Scientist: How does a binder hold on to helices lined with lysines and acidic residues, where a few histidines and small nonpolar side chains offer much of the room for packing? The target is a WXG100 family type VII secretion target from Streptomyces, and the binder is a nanobody, numbered sequentially along its chain.

Target: MAASGFDVDTHQLKNEAPKFNRESAALAKAAEKLKHSLDGLGEPWGDDEQGKKFEGVYSPHRTQIERAAHALVKGLESIGKAMKDMADNHEEADRSNASGFTSQGGGVH

Starting nanobody: QVQLVESGGGVVQPGRSLRLSCAASGSISSFNSVGWYRQAPGKQRELVASIYTGDGDTNYADSVKGRFTISRDNSKNTMYLQMNSLKPEDTAVYYCYAYDLLLPGRSGDDDYYYWGQGTQVTVSS

A model of the two together, with the target as the first chain:
Amino acid sequence: MAASGFDVDTHQLKNEAPKFNRESAALAKAAEKLKHSLDGLGEPWGDDEQGKKFEGVYSPHRTQIERAAHALVKGLESIGKAMKDMADNHEEADRSNASGFTSQGGGVH
Amino acid sequence: QVQLVESGGGVVQPGRSLRLSCAASGSISSFNSVGWYRQAPGKQRELVASIYTGDGDTNYADSVKGRFTISRDNSKNTMYLQMNSLKPEDTAVYYCYAYDLLLPGRSGDDDYYYWGQGTQVTVSS
Repeated sequence: MAASGFDVDTHQLKNEAPKFNRESAALAKAAEKLKHSLDGLGEPWGDDEQGKKFEGVYSPHRTQIERAAHALVKGLESIGKAMKDMADNHEEADRSNASGFTSQGGGVH
Repeated sequence: QVQLVESGGGVVQPGRSLRLSCAASGSISSFNSVGWYRQAPGKQRELVASIYTGDGDTNYADSVKGRFTISRDNSKNTMYLQMNSLKPEDTAVYYCYAYDLLLPGRSGDDDYYYWGQGTQVTVSS
């Protein structure tokens, strides 16, 4: 069995990291589709006093939702990058440890 | 900054075709989506067609399905809108866009978008 200190599966991390980037793209796509649908509705509440009151509540919350989607898109991209970086760092450490171990083992021959 | 330059607009008779082009100064595959909006006089800007760059999926407004086709040539950083069977209702200024949700946010409808200058399409006898 592989030693527990070397159990990080860098191949799995590299395979899973792109999934976060795909989910980021899917979220961006969903957010954009919602924006297009809302834009297509216009302002069905009108511009009288009650309509303007509704607009005053609606527009800021719509902006908040769009900004939240932006933050989630960025977060998913960052997670994917972090997983790839972790895999790359572990591969470099494994090469260094294996090289050092091989050098000690090679001295037997 | 990305610059988008439209071409191909004009005046045509109903039932005829036009092809719009949009050349980008940067890689169009790096955006979340690219596509076309239009705005007719007295109406709000509406989506016409888009390509989602992550999966290549396309989306069309119901009013243009089956008549318009969006496409892209990544090697030329150019996207196209083939407009067949044009109707007077298609008369509008057509804008190409590139959408990138990773851009710094601003308030308003134009957050995360690069826009072209627009090209006029007029369908009339």

Colleague: It has to pair charges while fitting the surface between them. Every structure and binding effect we discuss is computed, not measured. Each round changes the binder and compares it with the reference, the best design so far.

Scientist: Assuming S50D were built, would it beat the starting design?

Colleague: Probably not; it is predicted to fall short. S50, in CDR2, has no steady target contact, and the variant has no reliable pose. An acid may be unwelcome near the target's E32.

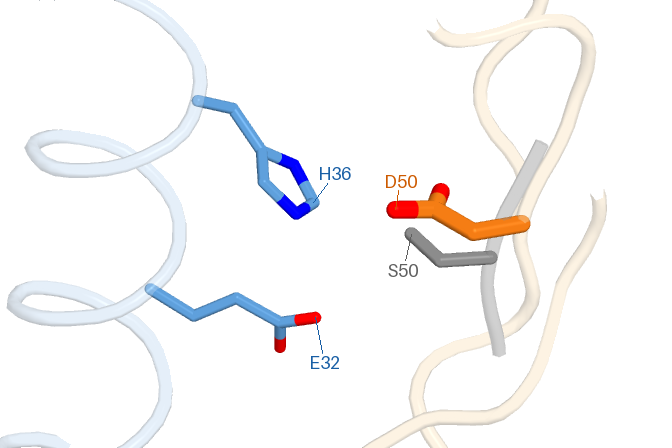
S50D beside target E32 and H36, with the old side chain gray, the new one orange and target residues blue. Dashes in these pictures mark polar contacts in a single prediction; some don't hold up in repeat predictions, and the text doesn't count them.

Scientist: Could Y99W, in CDR3, cost the binder some grip?

Colleague: Yes, the predicted grip loosens. Y99 rests against target E32, whereas tryptophan leaves the pose uncertain. The larger ring may not fit.

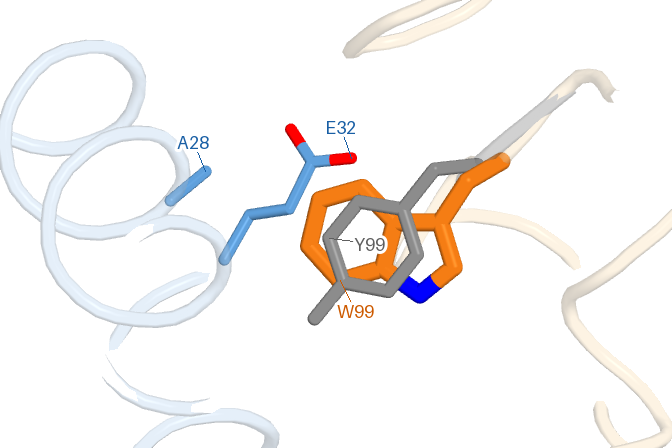
Y99W with target A28 and E32.

Scientist: How does G108A compare with the reference in predicted affinity?

Colleague: It is expected to match closely. Neither residue at this CDR3 position keeps a target contact, so the starting design stays.

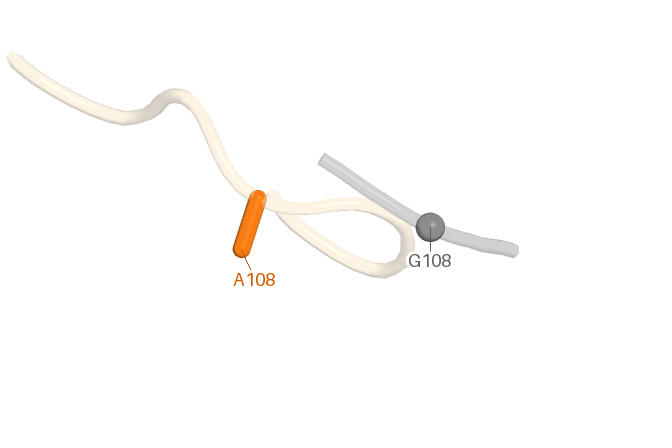
G108A, with the old binder laid onto the new pose and no target residue near enough to draw.

Scientist: Suppose Y99V, G105A and D109Y entered CDR3 together. What would happen to binding?

Colleague: It is predicted to improve, and this becomes the reference. V99 still packs on target E32, and A105 meets R67, where glycine had no steady contact. D109 only grazed target K35, but Y109 lies against S59 and R62 and hydrogen-bonds to S59. The binder's framework gains contacts with D39 and G42, while its L101 and L102 lose some packing. No single substitution can take the credit.

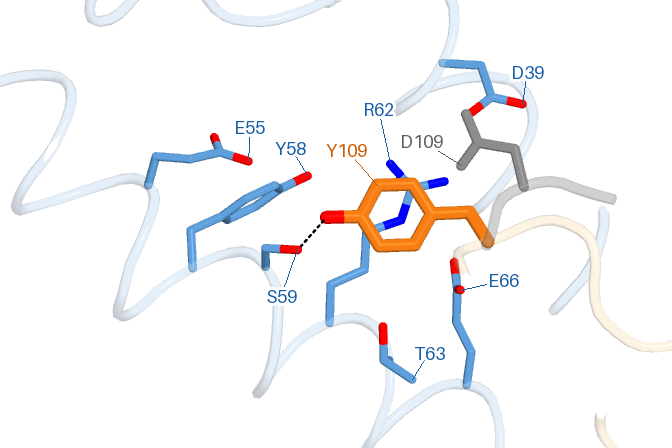
D109Y with target residues including S59, R62 and E66.

Scientist: Would a Y113R variant beat that new reference?

Colleague: No, it is predicted to fall far short. Y113, in CDR3, packs on target K35, and with arginine no dependable pose emerges. A positive charge beside that lysine may be repelled.

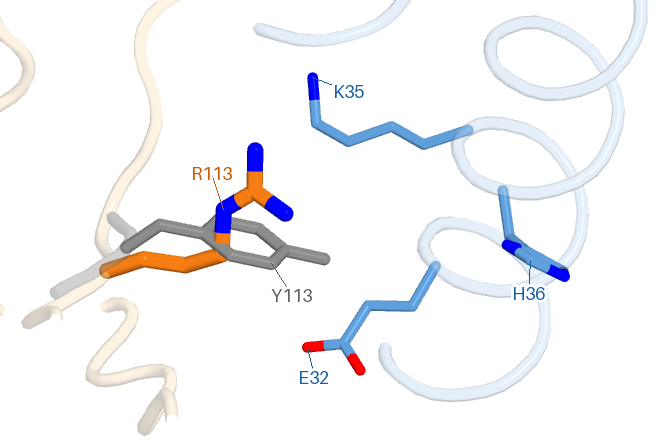
Y113R with target E32, K35 and H36.

Scientist: Could Y97F weaken the hold?

Colleague: No, the modelled hold tightens, and F97 is carried forward. Either ring, at the base of CDR3, only brushes target H36, though the binder's L101 gains a backbone hydrogen bond to H70. Removing the hydroxyl may let the loop settle differently; the local contacts don't explain the gain.

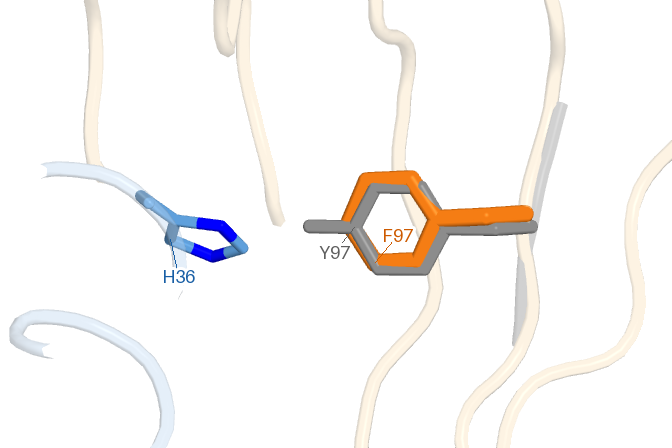
Y97F with target H36.

Scientist: Where does Y52H stand against the reference?

Colleague: About level in predicted affinity, so Y52 stays. This CDR2 tyrosine packs on target A25 and K29, and histidine keeps only K29. The A25 contact seems dispensable.

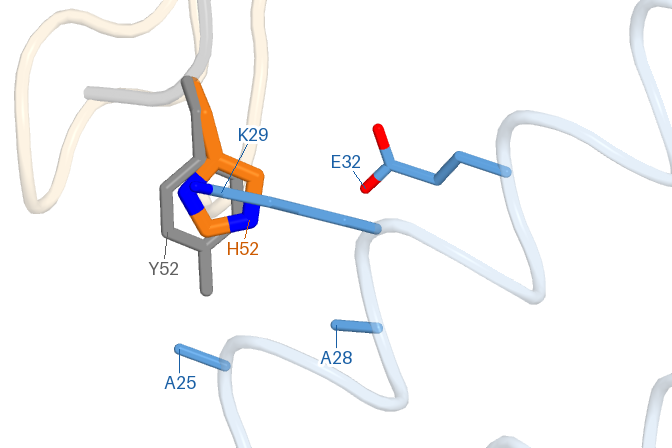
Y52H with target A25, A28, K29 and E32.

Scientist: What would happen if Y112D were introduced in CDR3?

Colleague: Binding is expected to weaken sharply. Y112 both packs on and hydrogen-bonds to target H70. Aspartate keeps a hydrogen bond but loses the packing, and the binder's Y37, L101 and A105 lose contacts too. A polar link alone seems insufficient here.

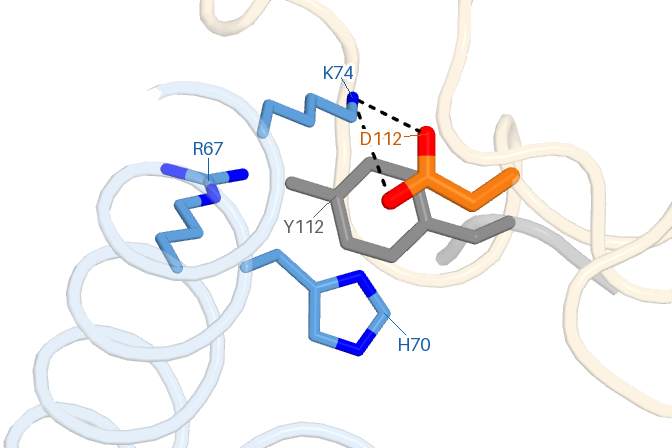
Y112D with target R67, H70 and K74.

Scientist: If Y113S were made, would it outdo the reference?

Colleague: No, it is expected to bind far worse, and its pose is unresolved. Serine is uncharged, so repulsion cannot be the whole story at this position. The ring's packing on target K35 probably matters.

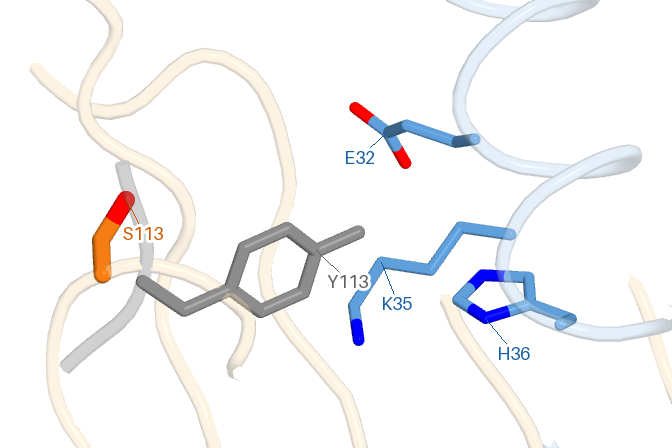
Y113S laid onto the earlier design's pose, with target E32, K35 and H36.

Scientist: Could D57M, N59Q and D111H together cost some grip?

Colleague: Yes, a great deal in the prediction, with no trustworthy pose left. In the reference, D57 in CDR2 forms a salt bridge with target K29, and D111 in CDR3 forms one with R67. The binder's N59 hardly reaches target K33. Removing both acids is a plausible cause, but the effects can't be separated.

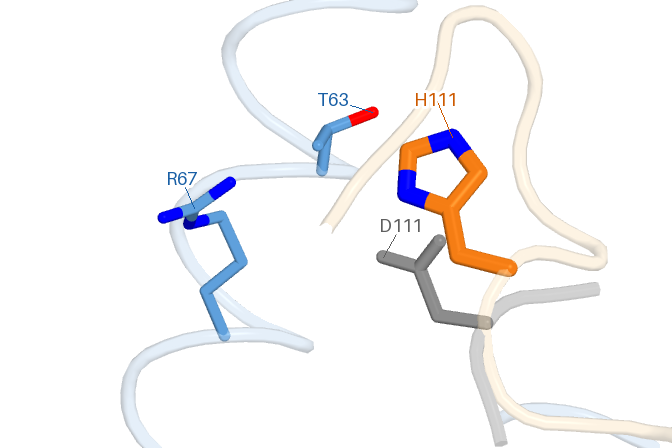
D111H with target T63 and R67.

Scientist: How does the combination of Y52F, A105G and Y109D compare?

Colleague: Its computed affinity falls short. F52 packs on target K29, E32 and K33, but G105 gives up R67, and D109 loses the tyrosine's contacts with K35, S59 and R62. Undoing those earlier CDR3 substitutions may outweigh anything gained around CDR2.

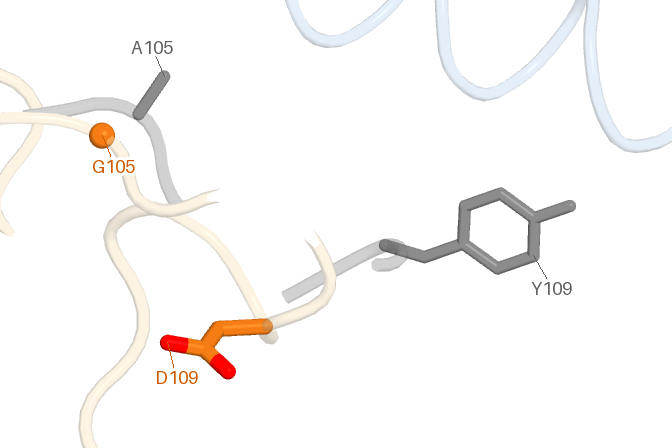
Y109D and A105G, with the old binder laid onto the new pose and no target residue near enough to draw.

Scientist: Suppose this round brings in L101N, Y109A and Y112F. What follows?

Colleague: The modelled binding weakens. In CDR3, N101 keeps its backbone bond to target H70 and packs on H70 and V73, but drops the bond to K74. A109 has no lasting contact, and F112 packs on H70 without a hydrogen bond. Again a weaker variant lacks Y109, which is suggestive but not isolated.

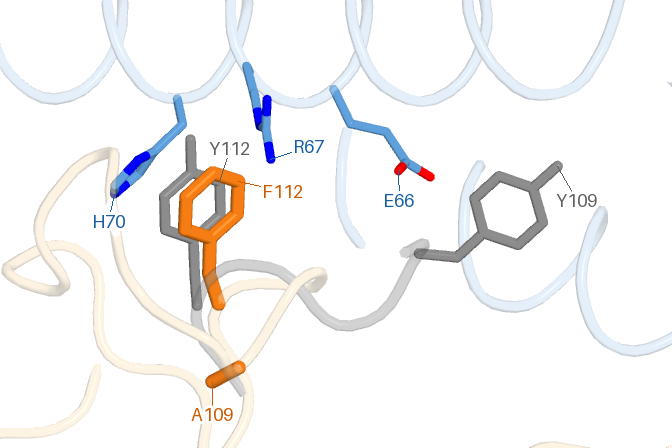
Y109A and Y112F, with the old binder laid onto the new pose, beside target E66, R67 and H70.

Scientist: Would Y112F alone beat the reference?

Colleague: Probably not; they are predicted to be even, and the reference stands. The ring still packs on target H70, while the binder's Y109 trades hydrogen bonds for packing on A31, E32 and K35. The hydroxyl at 112 looks unnecessary, which points to the other substitutions in the previous round.

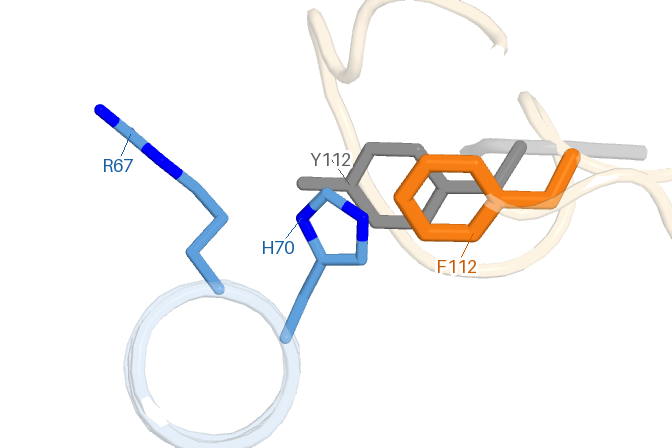
Y112F with target R67 and H70.

Scientist: Could D55G loosen the grip?

Colleague: Yes, the expected loss is large, and no clear pose remains. D55, in CDR2, forms a salt bridge with target K29. Glycine removes that charge and may also make the loop floppier.

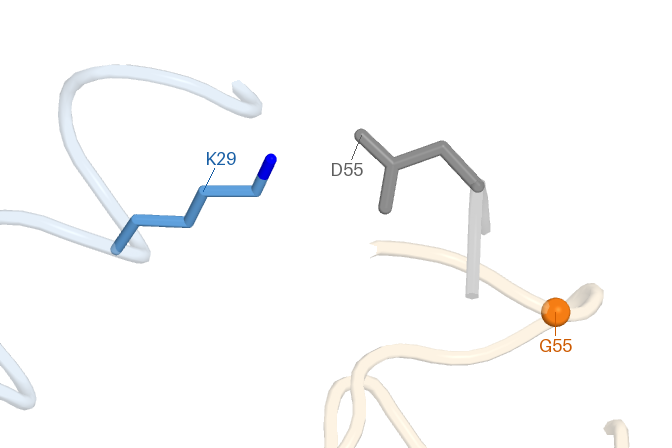
D55G laid onto the earlier design's pose, with target K29.

Scientist: How does Y113D compare in computed affinity?

Colleague: It is predicted to fall far below the reference, with no credible pose. An acid could in principle pair with target K35, yet positive, neutral and negative replacements all fare badly. That suggests the site needs tyrosine's broad surface against the lysine's hydrocarbon stem.

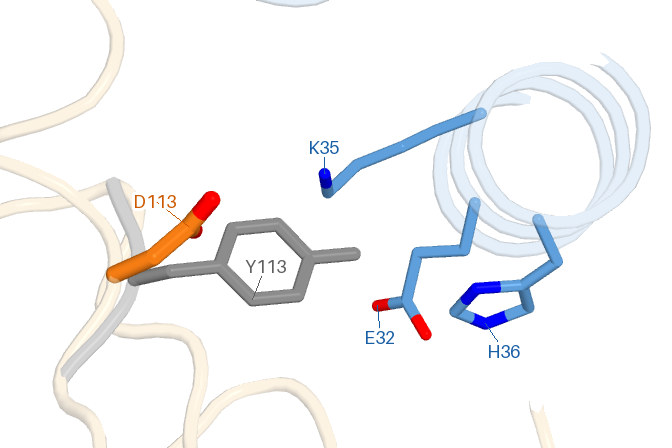
Y113D laid onto the earlier design's pose, with target E32, K35 and H36.

Scientist: What would V99I, L101G and S107Q do together in CDR3?

Colleague: They are predicted to weaken binding greatly. I99 packs more fully on target E32, and Q107 gains a backbone bond to R67, which serine only skimmed. But G101 loses leucine's packing on H70 and its backbone bonds to H70 and K74, and the binder's Y109 loses contacts too. Glycine may unsettle the loop, though it isn't tested alone.

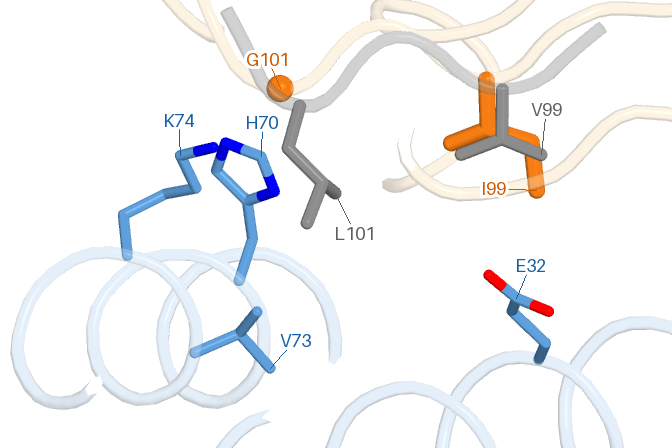
L101G and V99I with target E32, H70, V73 and K74.

Scientist: Assuming Y112I were built, would it be expected to beat the reference?

Colleague: Yes, its predicted affinity is higher, and it becomes the reference. Isoleucine packs on target H70 without tyrosine's hydrogen bond. The binder's L103 gains a backbone bond to H70, and its N32 and V99 engage E32, although contacts with H36 and R67 are lost. Taken with aspartate and phenylalanine, this suggests that nonpolar packing counts here, and a branched shape may suit the loop better than a ring.

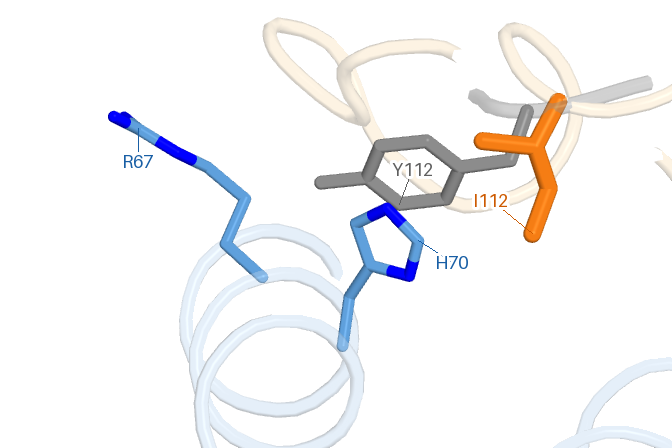
Y112I with target R67 and H70.

Scientist: Could P104N cost any grip?

Colleague: No, the predicted grip stays about the same, so proline remains. P104, in CDR3, scarcely meets target H70, while asparagine hydrogen-bonds to K74 and neighboring binder residues gain contacts. Losing proline's rigidity might offset those gains.

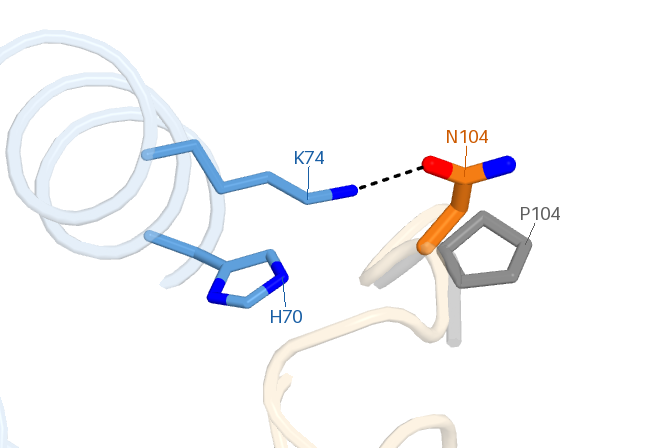
P104N with target H70 and K74.

Scientist: Which design comes out best overall?

Colleague: The one carrying Y97F, Y99V, G105A, D109Y and Y112I. It is predicted to bind far better than the start, with moderate confidence in the interface.

Final nanobody: QVQLVESGGGVVQPGRSLRLSCAASGSISSFNSVGWYRQAPGKQRELVASIYTGDGDTNYADSVKGRFTISRDNSKNTMYLQMNSLKPEDTAVYYCFAVDLLLPARSGYDDIYYWGQGTQVTVSS

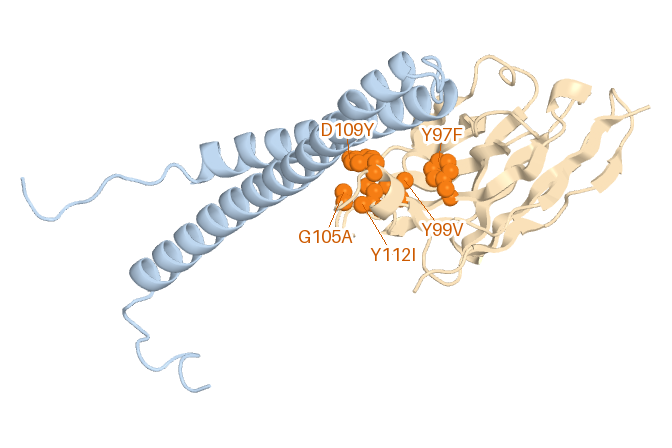
The whole final complex, with the target pale blue, the binder pale orange and side chains that differ from the start as orange spheres.

Scientist: So what does this target want from a binder?

Colleague: The predictions favor acids facing target K29, supplied by D55 and probably D57, and tyrosine at 113 against target K35 and H36. Around target H70, they favor nonpolar packing, with isoleucine at 112 and backbone hydrogen bonds from L101 and L103. Phenylalanine is preferred to tyrosine at 97. V99, A105 and Y109 are supported as a group, with that tyrosine ending up across target A31, E32, K35, E66 and H70.

They argue against aspartate at 50 or 112, tryptophan at 99, stripping the acids from CDR2, and small or charged replacements at 113. An added hydrogen bond does not by itself promise tighter predicted binding, and both favorable single substitutions replace a tyrosine with something less polar.